# Fitting a helical minibinder to a DUF985 protein

How does a helix hold on to a surface where proline and aromatic rings lie beside charged side chains and exposed backbone? Covering the rings is generally favorable, but any polar group that loses its water needs a new partner. That is the problem posed by our site on a DUF985 domain-containing protein from Pezizales.

Here is the target: MSPPPPAPSPAPADPHGVSSLIASLSLAPHPEGGYFRRLHQHASLKLPSIPSPSASSPPTNVPASSSIHYLLTPSSPIGHFHSNQHLTYHFLHRGGGRYVLIHPDTGKVETFLVGHGEGRRLMWVVEGGVWKASCLEGEELLLISEVVVPSWTPEQHRFLDEEGLRGIVKDKVVRESLQGYLKKE

And here is our starting minibinder, 91 residues long: GGGDSEEEEEENRRNAKLVKKLIRAVKKIVKEYEEGKATTLEIKKLNKLAMEKSQALLDSPAVSKEDKEKFLYAAFIIDLVAFEAEEKEKQ

Modelled complex:
């Protein structure tokens, strides 16, 4: 397979319009990269959480869904590789970028563009357990909403490291192209 | 010049200490909240402080990369806890 493009380099600053958007939406830095704001939890309906392979706690009932705004900017253009056990719906609002997925069961690396225009997605779903990264590509921002079903929990979140990447993606050229998407320690 | 350098060094030392204090405070108050020992108001006050200091701590050269990452995660967690606490009070 052709390797996905390497991750973009962060710019030193954001354009004024992007900085204004961060302020107007009350967005905060996200541990994955980019910016976010929590919007809602559907707490009147509870679902059992899906166990993480690394979790030692018994499953609990959590709200049926939760949602955030998520934003990538030129100064923070990468959503670094992470996974959750809960399914995530993504909905485009403005701009565009690229998603990169690693399917741990097969080692398959998948990439696609998001945004307006031909060949780009306006809505996409990432299943639980899949490693997900994202970046700006050809746009000044990427603004989306995410809905996680069942609700997002910290116990199910983990970052992909170099050891994990090497264990899943065997092609050296593909692995090298993915290095920039790893959360660095 | 030289005055700015001394003020910068003092700010750097304060930021290096503050980041560790905030990380510990978040861990403690989250545990207390889960045990029913911390109030929504206490959670929201700590969240507000973490938000107010976030830019300065994340930009500080005196704060290690490790502590910046720990702080970023702590701020993310206290924000979640504050959101959940506020939602419960609305219901």
């Amino acid at each position: 397979m052709s390797p996905p493009p390497p991750a973009p380099s962060p710019a030193p600053a954001d354009p004024h319009g992007v900085s204004s958007l961060i302020a107007s939406l009350s967005l905060a830095p996200h541990p994955e990269g980019g910016y976010f704001r929590r919007l809602h939890q559907h707490a009147s309906l509870k679902l059992p959480s899906i166990p993480s392979p690394s979790a030692s706690s018994p499953p609990t009932n959590v709200p049926a869904s939760s949602s955030i705004h998520y934003l990538l900017t030129p100064s923070s253009p990468i959503g670094h590789f992470h996974s959750n056990q809960h399914l995530t719906y993504h909905f485009l609002h403005r701009g565009g970028g690229r998603y990169v997925l690693i399917h741990p069961d097969t080692g398959k690396v998948e990439t696609f563009l998001v945004g307006h225009g031909e060949g780009r997605r306006l809505m996409w779903v990432v299943e639980g357990g899949v490693w997900k990264a994202s970046c700006l590509e050809g746009e000044e921002l990427l603004l989306i909403s995410e809905v996680v079903v069942p609700s997002w929990t910290p116990e199910q979140h983990r970052f992909l490291d170099e050891e994990g990447l090497r264990g899943i993606v065997k092609d050296k050229v593909v692995r090298e192209s993915l290095q920039g998407y790893l959360k660095k320690e | 010049g030289g005055g700015d350098s001394e003020e910068e060094e003092e700010e750097n030392r304060r930021n290096a200490k503050l980041v560790k204090k905030l990380i510990r405070a978040v861990k403690k108050i989250v545990k207390e909240y889960e045990e029913g020992k911390a109030t929504t108001l206490e959670i929201k006050k700590l969240n507000k402080l973490a938000m107010e200091k976030s830019q300065a701590l994340l930009d500080s050269p005196a704060v290690s990369k490790e502590d910046k990452e720990k702080f970023l995660y702590a701020a993310f967690i206290i924000d979640l806890v504050a959101f959940e606490a506020e939602e419960k009070e609305k219901q």

Every structure here, and every gain, loss or tie, is estimated by computation rather than measured.

At the start, the binder works mostly through helix 3. Its Leu72, Phe76, Leu80 and Phe83 form a stripe running from the target's Pro29, His30 and Pro31 to the target strand around Arg38. Helix 2 contributes Leu58.

## Tyr73Trp

We begin on helix 3 with Tyr73Trp, and predicted affinity is higher. The tyrosine only grazes the target's Pro31 and Pro154, whereas tryptophan settles against target residues Pro31, Trp152 and His157. The larger indole probably reaches ring surfaces that the phenol leaves uncovered. This mutant becomes the working design, our basis for comparison until another improves on it.

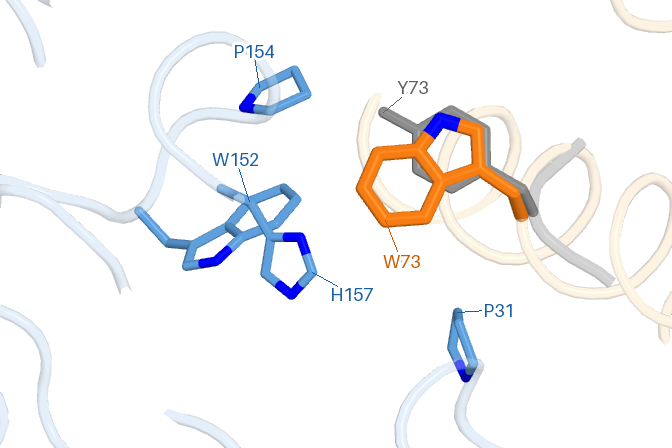
Tyr73Trp, with the old side chain in gray, the new one in orange, and the target's Pro31, Trp152, Pro154 and His157 in blue. The close-ups each come from a single predicted structure, whose polar contacts are dashed; only those that persist from model to model count as bonds in the text.

## Leu72Ile

Next door, Leu72Ile is predicted to stabilize the complex. In the working design, leucine touches the target's Pro29 and Pro31; isoleucine also meets His30 between them.

The whole binder shifts, too. On helix 2, Met51 reaches the target's Ser26, and the binder's Gln55 hydrogen bonds to the side chain and backbone of target Ser19. In exchange, binder Lys65 leaves target Glu185, and binder Trp73 leaves target Trp152. Branching closer to the backbone may favor this new seating, so the benefit need not be local. We keep the mutation.

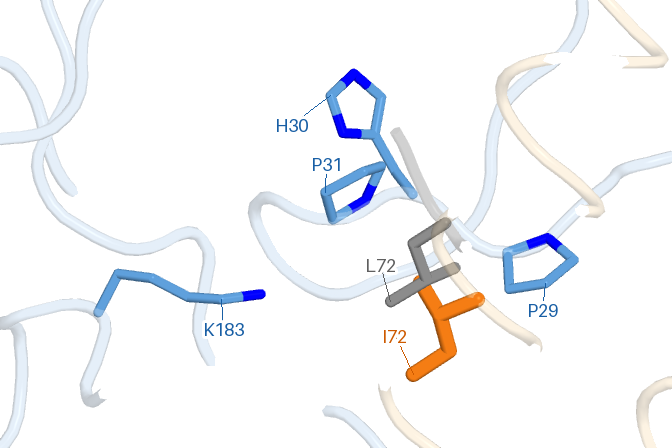
Leu72Ile with the target's Pro29, His30, Pro31 and Lys183.

## Lys53Ala

Lys53Ala, on helix 2, leaves computed binding essentially unchanged. Neither lysine nor alanine makes a lasting contact with the target, which is presumably why removing a long, charged side chain matters so little. The working design keeps its lysine.

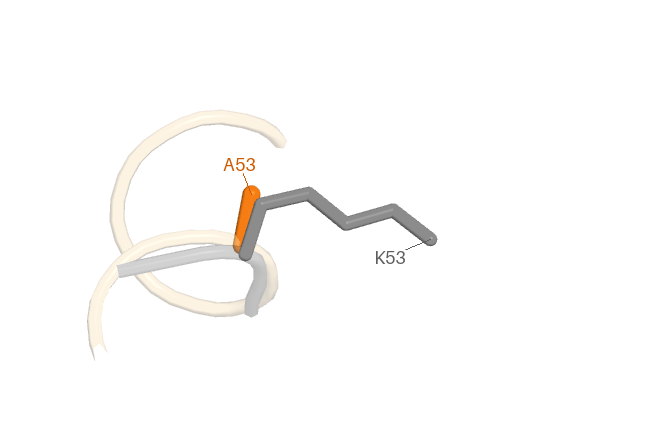
Lys53Ala, with no target residue near enough to be drawn.

## Phe83Trp

The Phe83Trp mutant is a poorer predicted binder. Toward the end of helix 3, phenylalanine lies along the target's Arg38, Leu39, His40 and Gln41. Tryptophan loses the last of these, while binder Asp79 parts from target Ala28 and binder Leu80 from target Trp152. The bulkier ring may sit awkwardly on the strand and disturb its neighbors. Phenylalanine stays.

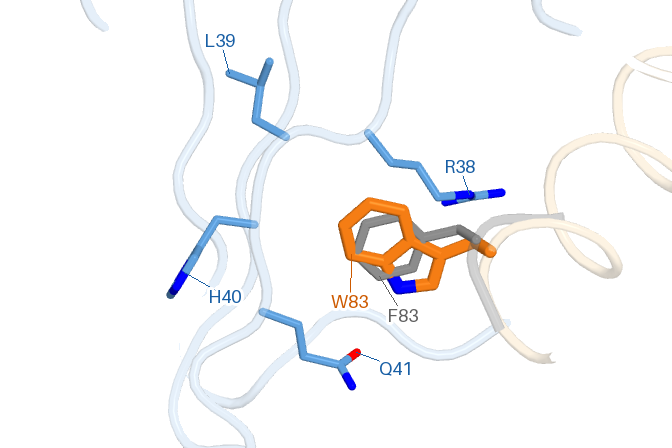
Phe83Trp beside the target's Arg38, Leu39, His40 and Gln41.

## Met51Lys

With Met51Lys, on helix 2, computed binding goes up. Methionine rests against the target's Ser26 and Ala28. Lysine keeps both, adds target Leu27, and hydrogen bonds to the Ser26 backbone. Elsewhere, the binder's Asp79 trades its contact with target Ala28 for a hydrogen bond to the backbone of target Arg38.

Notice that the new positive charge lies close to the target's Arg37. The added packing and hydrogen bonding apparently outweigh any repulsion. Lys51 joins the working design.

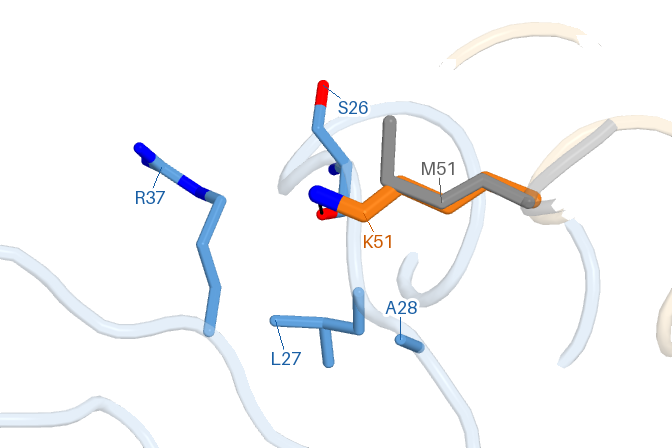
Met51Lys among the target's Ser26, Leu27, Ala28 and Arg37.

## Asp79Tyr

Asp79Tyr is predicted to destabilize the complex severely. This helix 3 aspartate fits against the target's Phe36 and Arg37 and hydrogen bonds to the backbone of target Arg38. With tyrosine, the binder cannot be placed reliably, so we have no new contacts to inspect. A large ring plausibly has no room in a spot suited to a compact carboxylate. We retain aspartate.

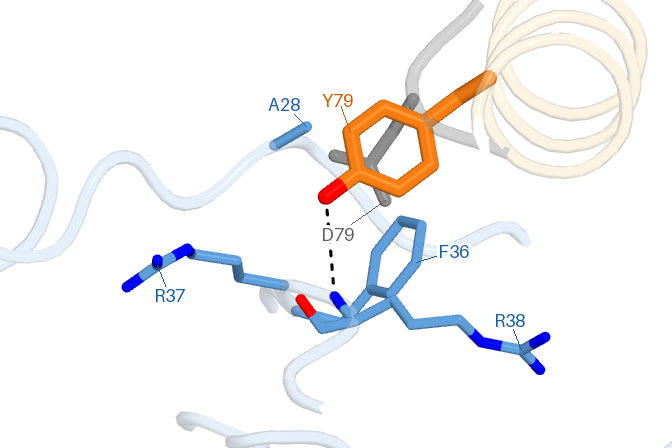
Asp79Tyr with the target's Ala28, Phe36, Arg37 and Arg38.

## Ile72Val

Returning to binder position 72, Ile72Val performs about as well as the working design in silico. Valine is a carbon smaller, yet it covers the same target residues, Pro29, His30 and Pro31. Both side chains branch at the beta carbon, unlike leucine, suggesting that shape matters more here than the extra carbon. With nothing gained, isoleucine remains.

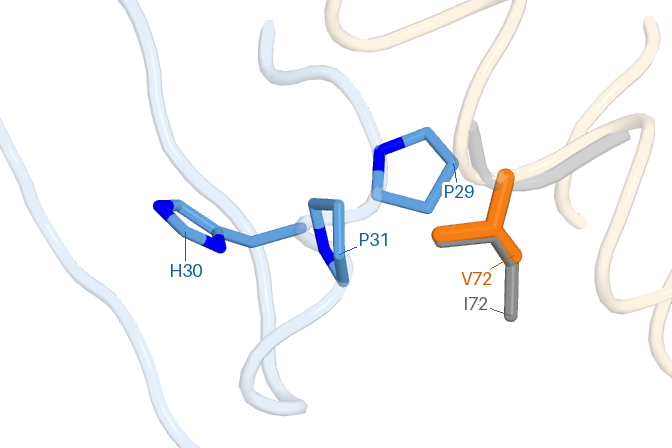
Ile72Val against the target's Pro29, His30 and Pro31.

## Phe76Val

Predicted affinity is far lower for Phe76Val. In the middle of helix 3, phenylalanine nestles among the target's His30, Pro31, Phe36 and Trp152, all of them rings. The valine mutant yields no trustworthy arrangement of the complex. Although hydrophobic, valine probably lacks the reach and the flat face to fill this space, and we discard it.

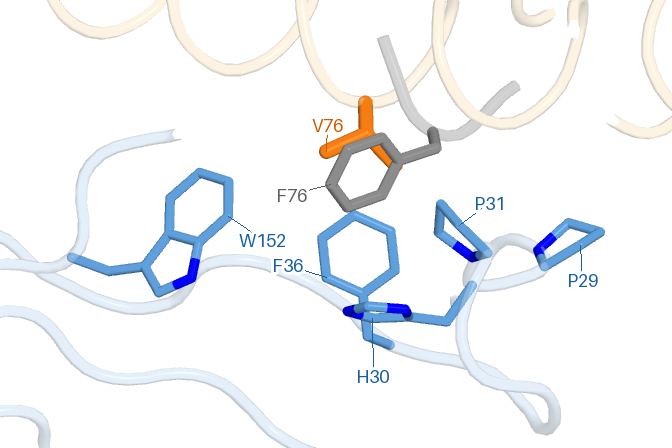
Phe76Val amid the target's Pro29, His30, Pro31, Phe36 and Trp152.

## Ala75Val

Ala75Val, one residue earlier, underperforms in silico. Alanine sits snugly on the target's Pro29, while the larger valine only brushes that proline and the adjacent Ala28. Binder Lys51 moves away from target Leu27 and Arg37, and binder Asp79 loses its hydrogen bond to the target's Arg38 backbone. The added methyl groups seem to wedge the surfaces apart, so we stay with alanine.

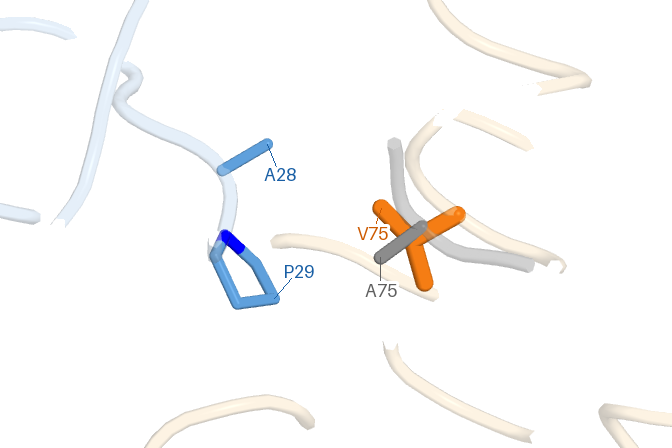
Ala75Val next to the target's Ala28 and Pro29.

## Phe83Tyr

Phe83Tyr makes no appreciable difference to predicted affinity. The ring still lies on the target's Arg38, His40 and Gln41, and tyrosine adds a hydrogen bond to the Gln41 backbone. However, it gives up target Leu39, and binder Leu80 loses target Trp152. Gains and losses may simply cancel. The working design keeps phenylalanine.

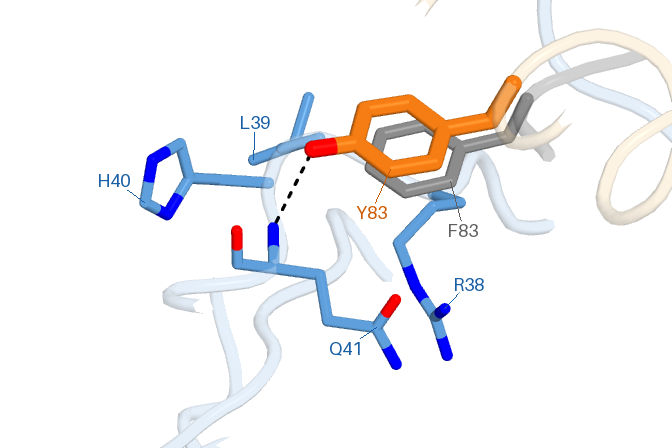
Phe83Tyr along the target's Arg38, Leu39, His40 and Gln41.

## Phe83Gln

At the same position, Phe83Gln sends computed binding down. Of the target stretch from Arg38 to Gln41 that phenylalanine covers, glutamine holds only Arg38, and we leave this mutation behind. Taken with tyrosine and tryptophan, it suggests that a single aromatic ring suits this strand better than either a flexible amide or a fused ring system.

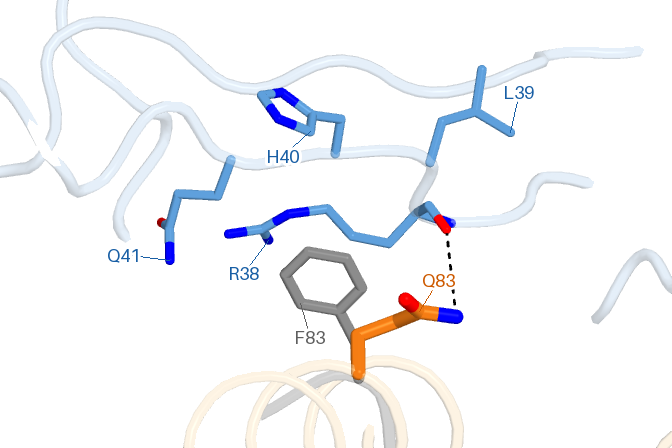
Phe83Gln facing the target's Arg38, Leu39, His40 and Gln41.

## Leu80Met

The Leu80Met mutant is a comparable predicted binder. From helix 3, methionine touches the target's Phe36, Arg38 and Trp152, just as leucine does. The two side chains have similar volumes, and either seems to supply the nonpolar surface needed here. We continue with leucine.

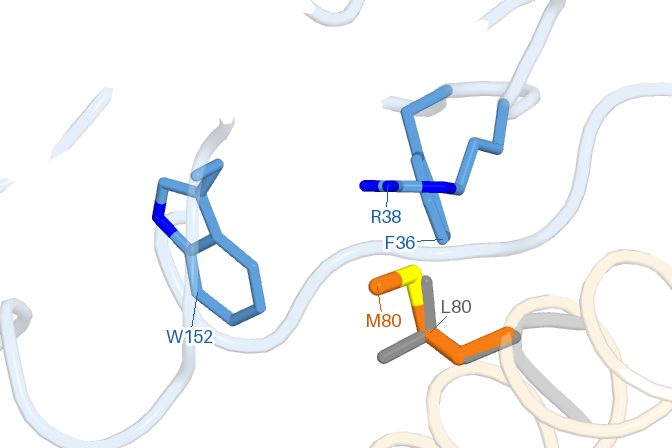
Leu80Met with the target's Phe36, Arg38 and Trp152.

## Glu69Asp

Computed binding holds steady with Glu69Asp, earlier in helix 3. Glutamate forms a salt bridge with the target's Lys183, while the shorter aspartate has no persistent partner on the target. That bridge therefore appears to contribute little, as is common for ion pairs competing with water. Glutamate stays in place.

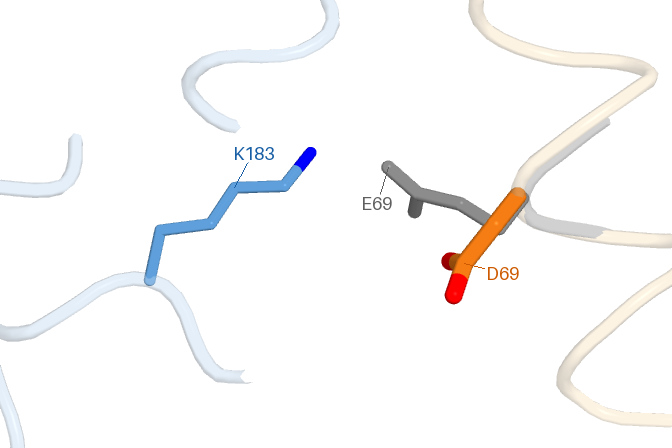
Glu69Asp and the target's Lys183.

## Leu58Val

On helix 2, Leu58Val is predicted to leave the complex about as stable as before. Both side chains touch the target's Pro29, so the smaller one apparently suffices. The binder's Gln55 also picks up a contact with target Tyr35, without evident net benefit. We do not carry the mutation forward.

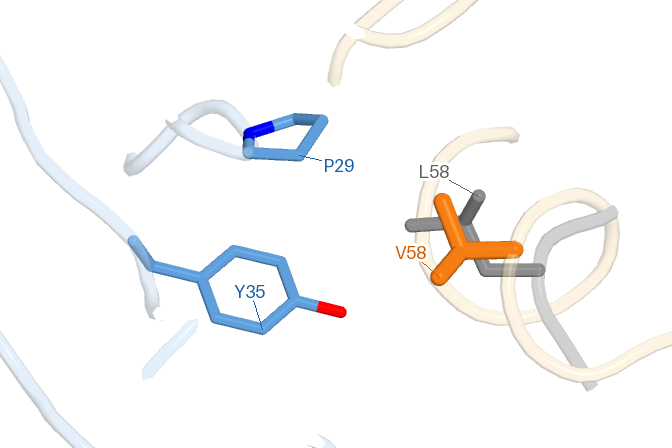
Leu58Val with the target's Pro29 and Tyr35.

## Glu87Ser

Glu87Ser roughly ties with the working design in silico. Near the end of helix 3, glutamate only skims the target's Gln41, and serine makes no consistent contact. There is probably little to lose at this edge of the interface, and the working design is unchanged.

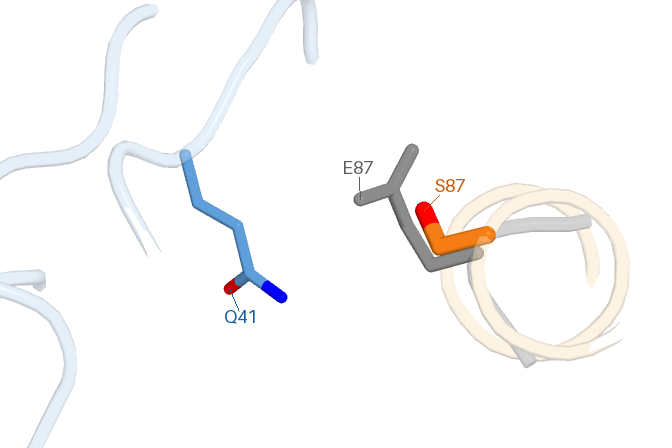
Glu87Ser near the target's Gln41.

## Ile72Tyr

Ile72Tyr gives a much poorer predicted binder. Where isoleucine fits against the target's Pro29, His30 and Pro31, tyrosine leaves us without a dependable bound structure. Since leucine, isoleucine and valine are all accommodated, a likely reading is that the long, rigid phenol is too big for this spot. We keep isoleucine.

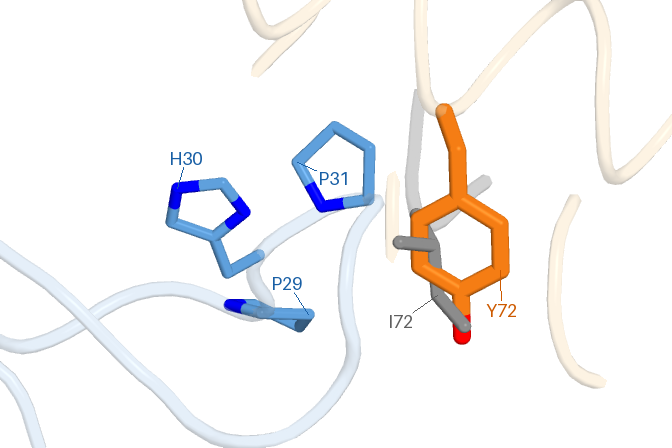
Ile72Tyr beside the target's Pro29, His30 and Pro31.

## Glu69Leu

With Glu69Leu, computed binding drops sharply. The salt bridge to the target's Lys183 gives way to a glancing contact. But remember that aspartate also loses the bridge, at no apparent cost, so the contacts do not explain this result. Perhaps the position needs a negative charge, or simply a side chain comfortable in water. Glutamate is retained.

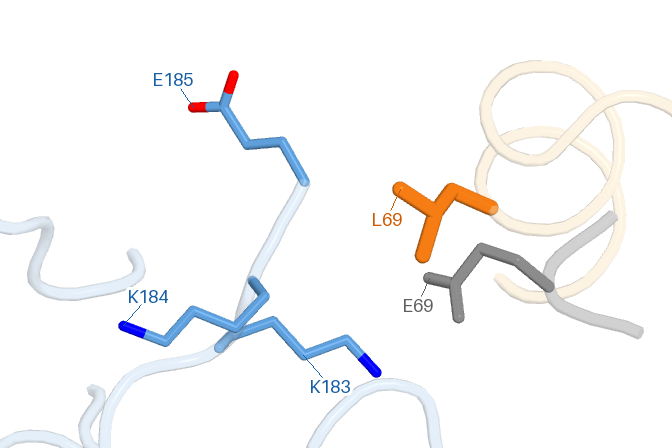
Glu69Leu with the target's Lys183, Lys184 and Glu185.

## Met51Lys+Leu72Ile+Tyr73Trp

The best design overall carries Met51Lys+Leu72Ile+Tyr73Trp. Its predicted affinity is far higher than that of the starting design, and its interface is modelled with confidence.

Here is its sequence: GGGDSEEEEEENRRNAKLVKKLIRAVKKIVKEYEEGKATTLEIKKLNKLAKEKSQALLDSPAVSKEDKEKFIWAAFIIDLVAFEAEEKEKQ

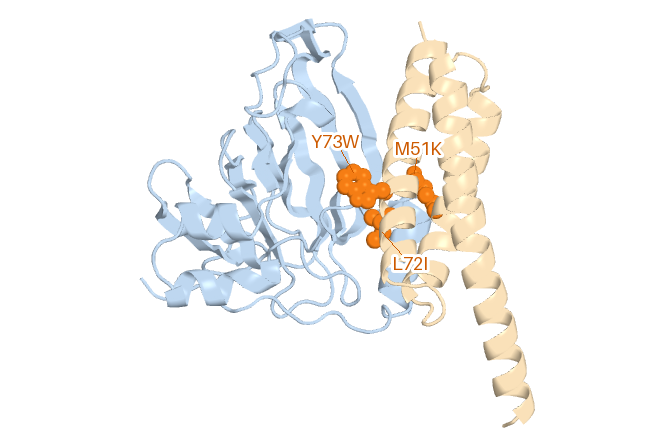
The final complex, with the target in pale blue, the binder in pale orange, and the Met51Lys+Leu72Ile+Tyr73Trp side chains as orange spheres.

So what does this target want from a binder? The predictions favor a closely fitted, mostly hydrophobic face on helix 3. They keep phenylalanine at binder position 76, among the target's rings, with leucine or methionine at 80 and phenylalanine or tyrosine at 83. Binder position 72 does best with beta-branched isoleucine or valine, 75 with a small alanine, and 73 with tryptophan, which ends up against the target's Pro31 and Phe159.

Around that core, the predictions favor polar side chains that reach the target's backbone: binder Lys51 to target Ser26, and binder Asp79 to target Arg38. Binder Gln55 does likewise with target Ser19, although no mutant tests it. Binder position 69 accepts either acidic residue, and 53, 58 and 87 tolerate the smaller side chains tried.

What the predictions tell us to avoid in the binder is, above all, tyrosine's bulk at 72 or 79, shrinking the ring at 76 to valine, and leucine in place of the acid at 69. Less severely, they disfavor valine at 75, and either an oversized ring or a flexible amide at 83.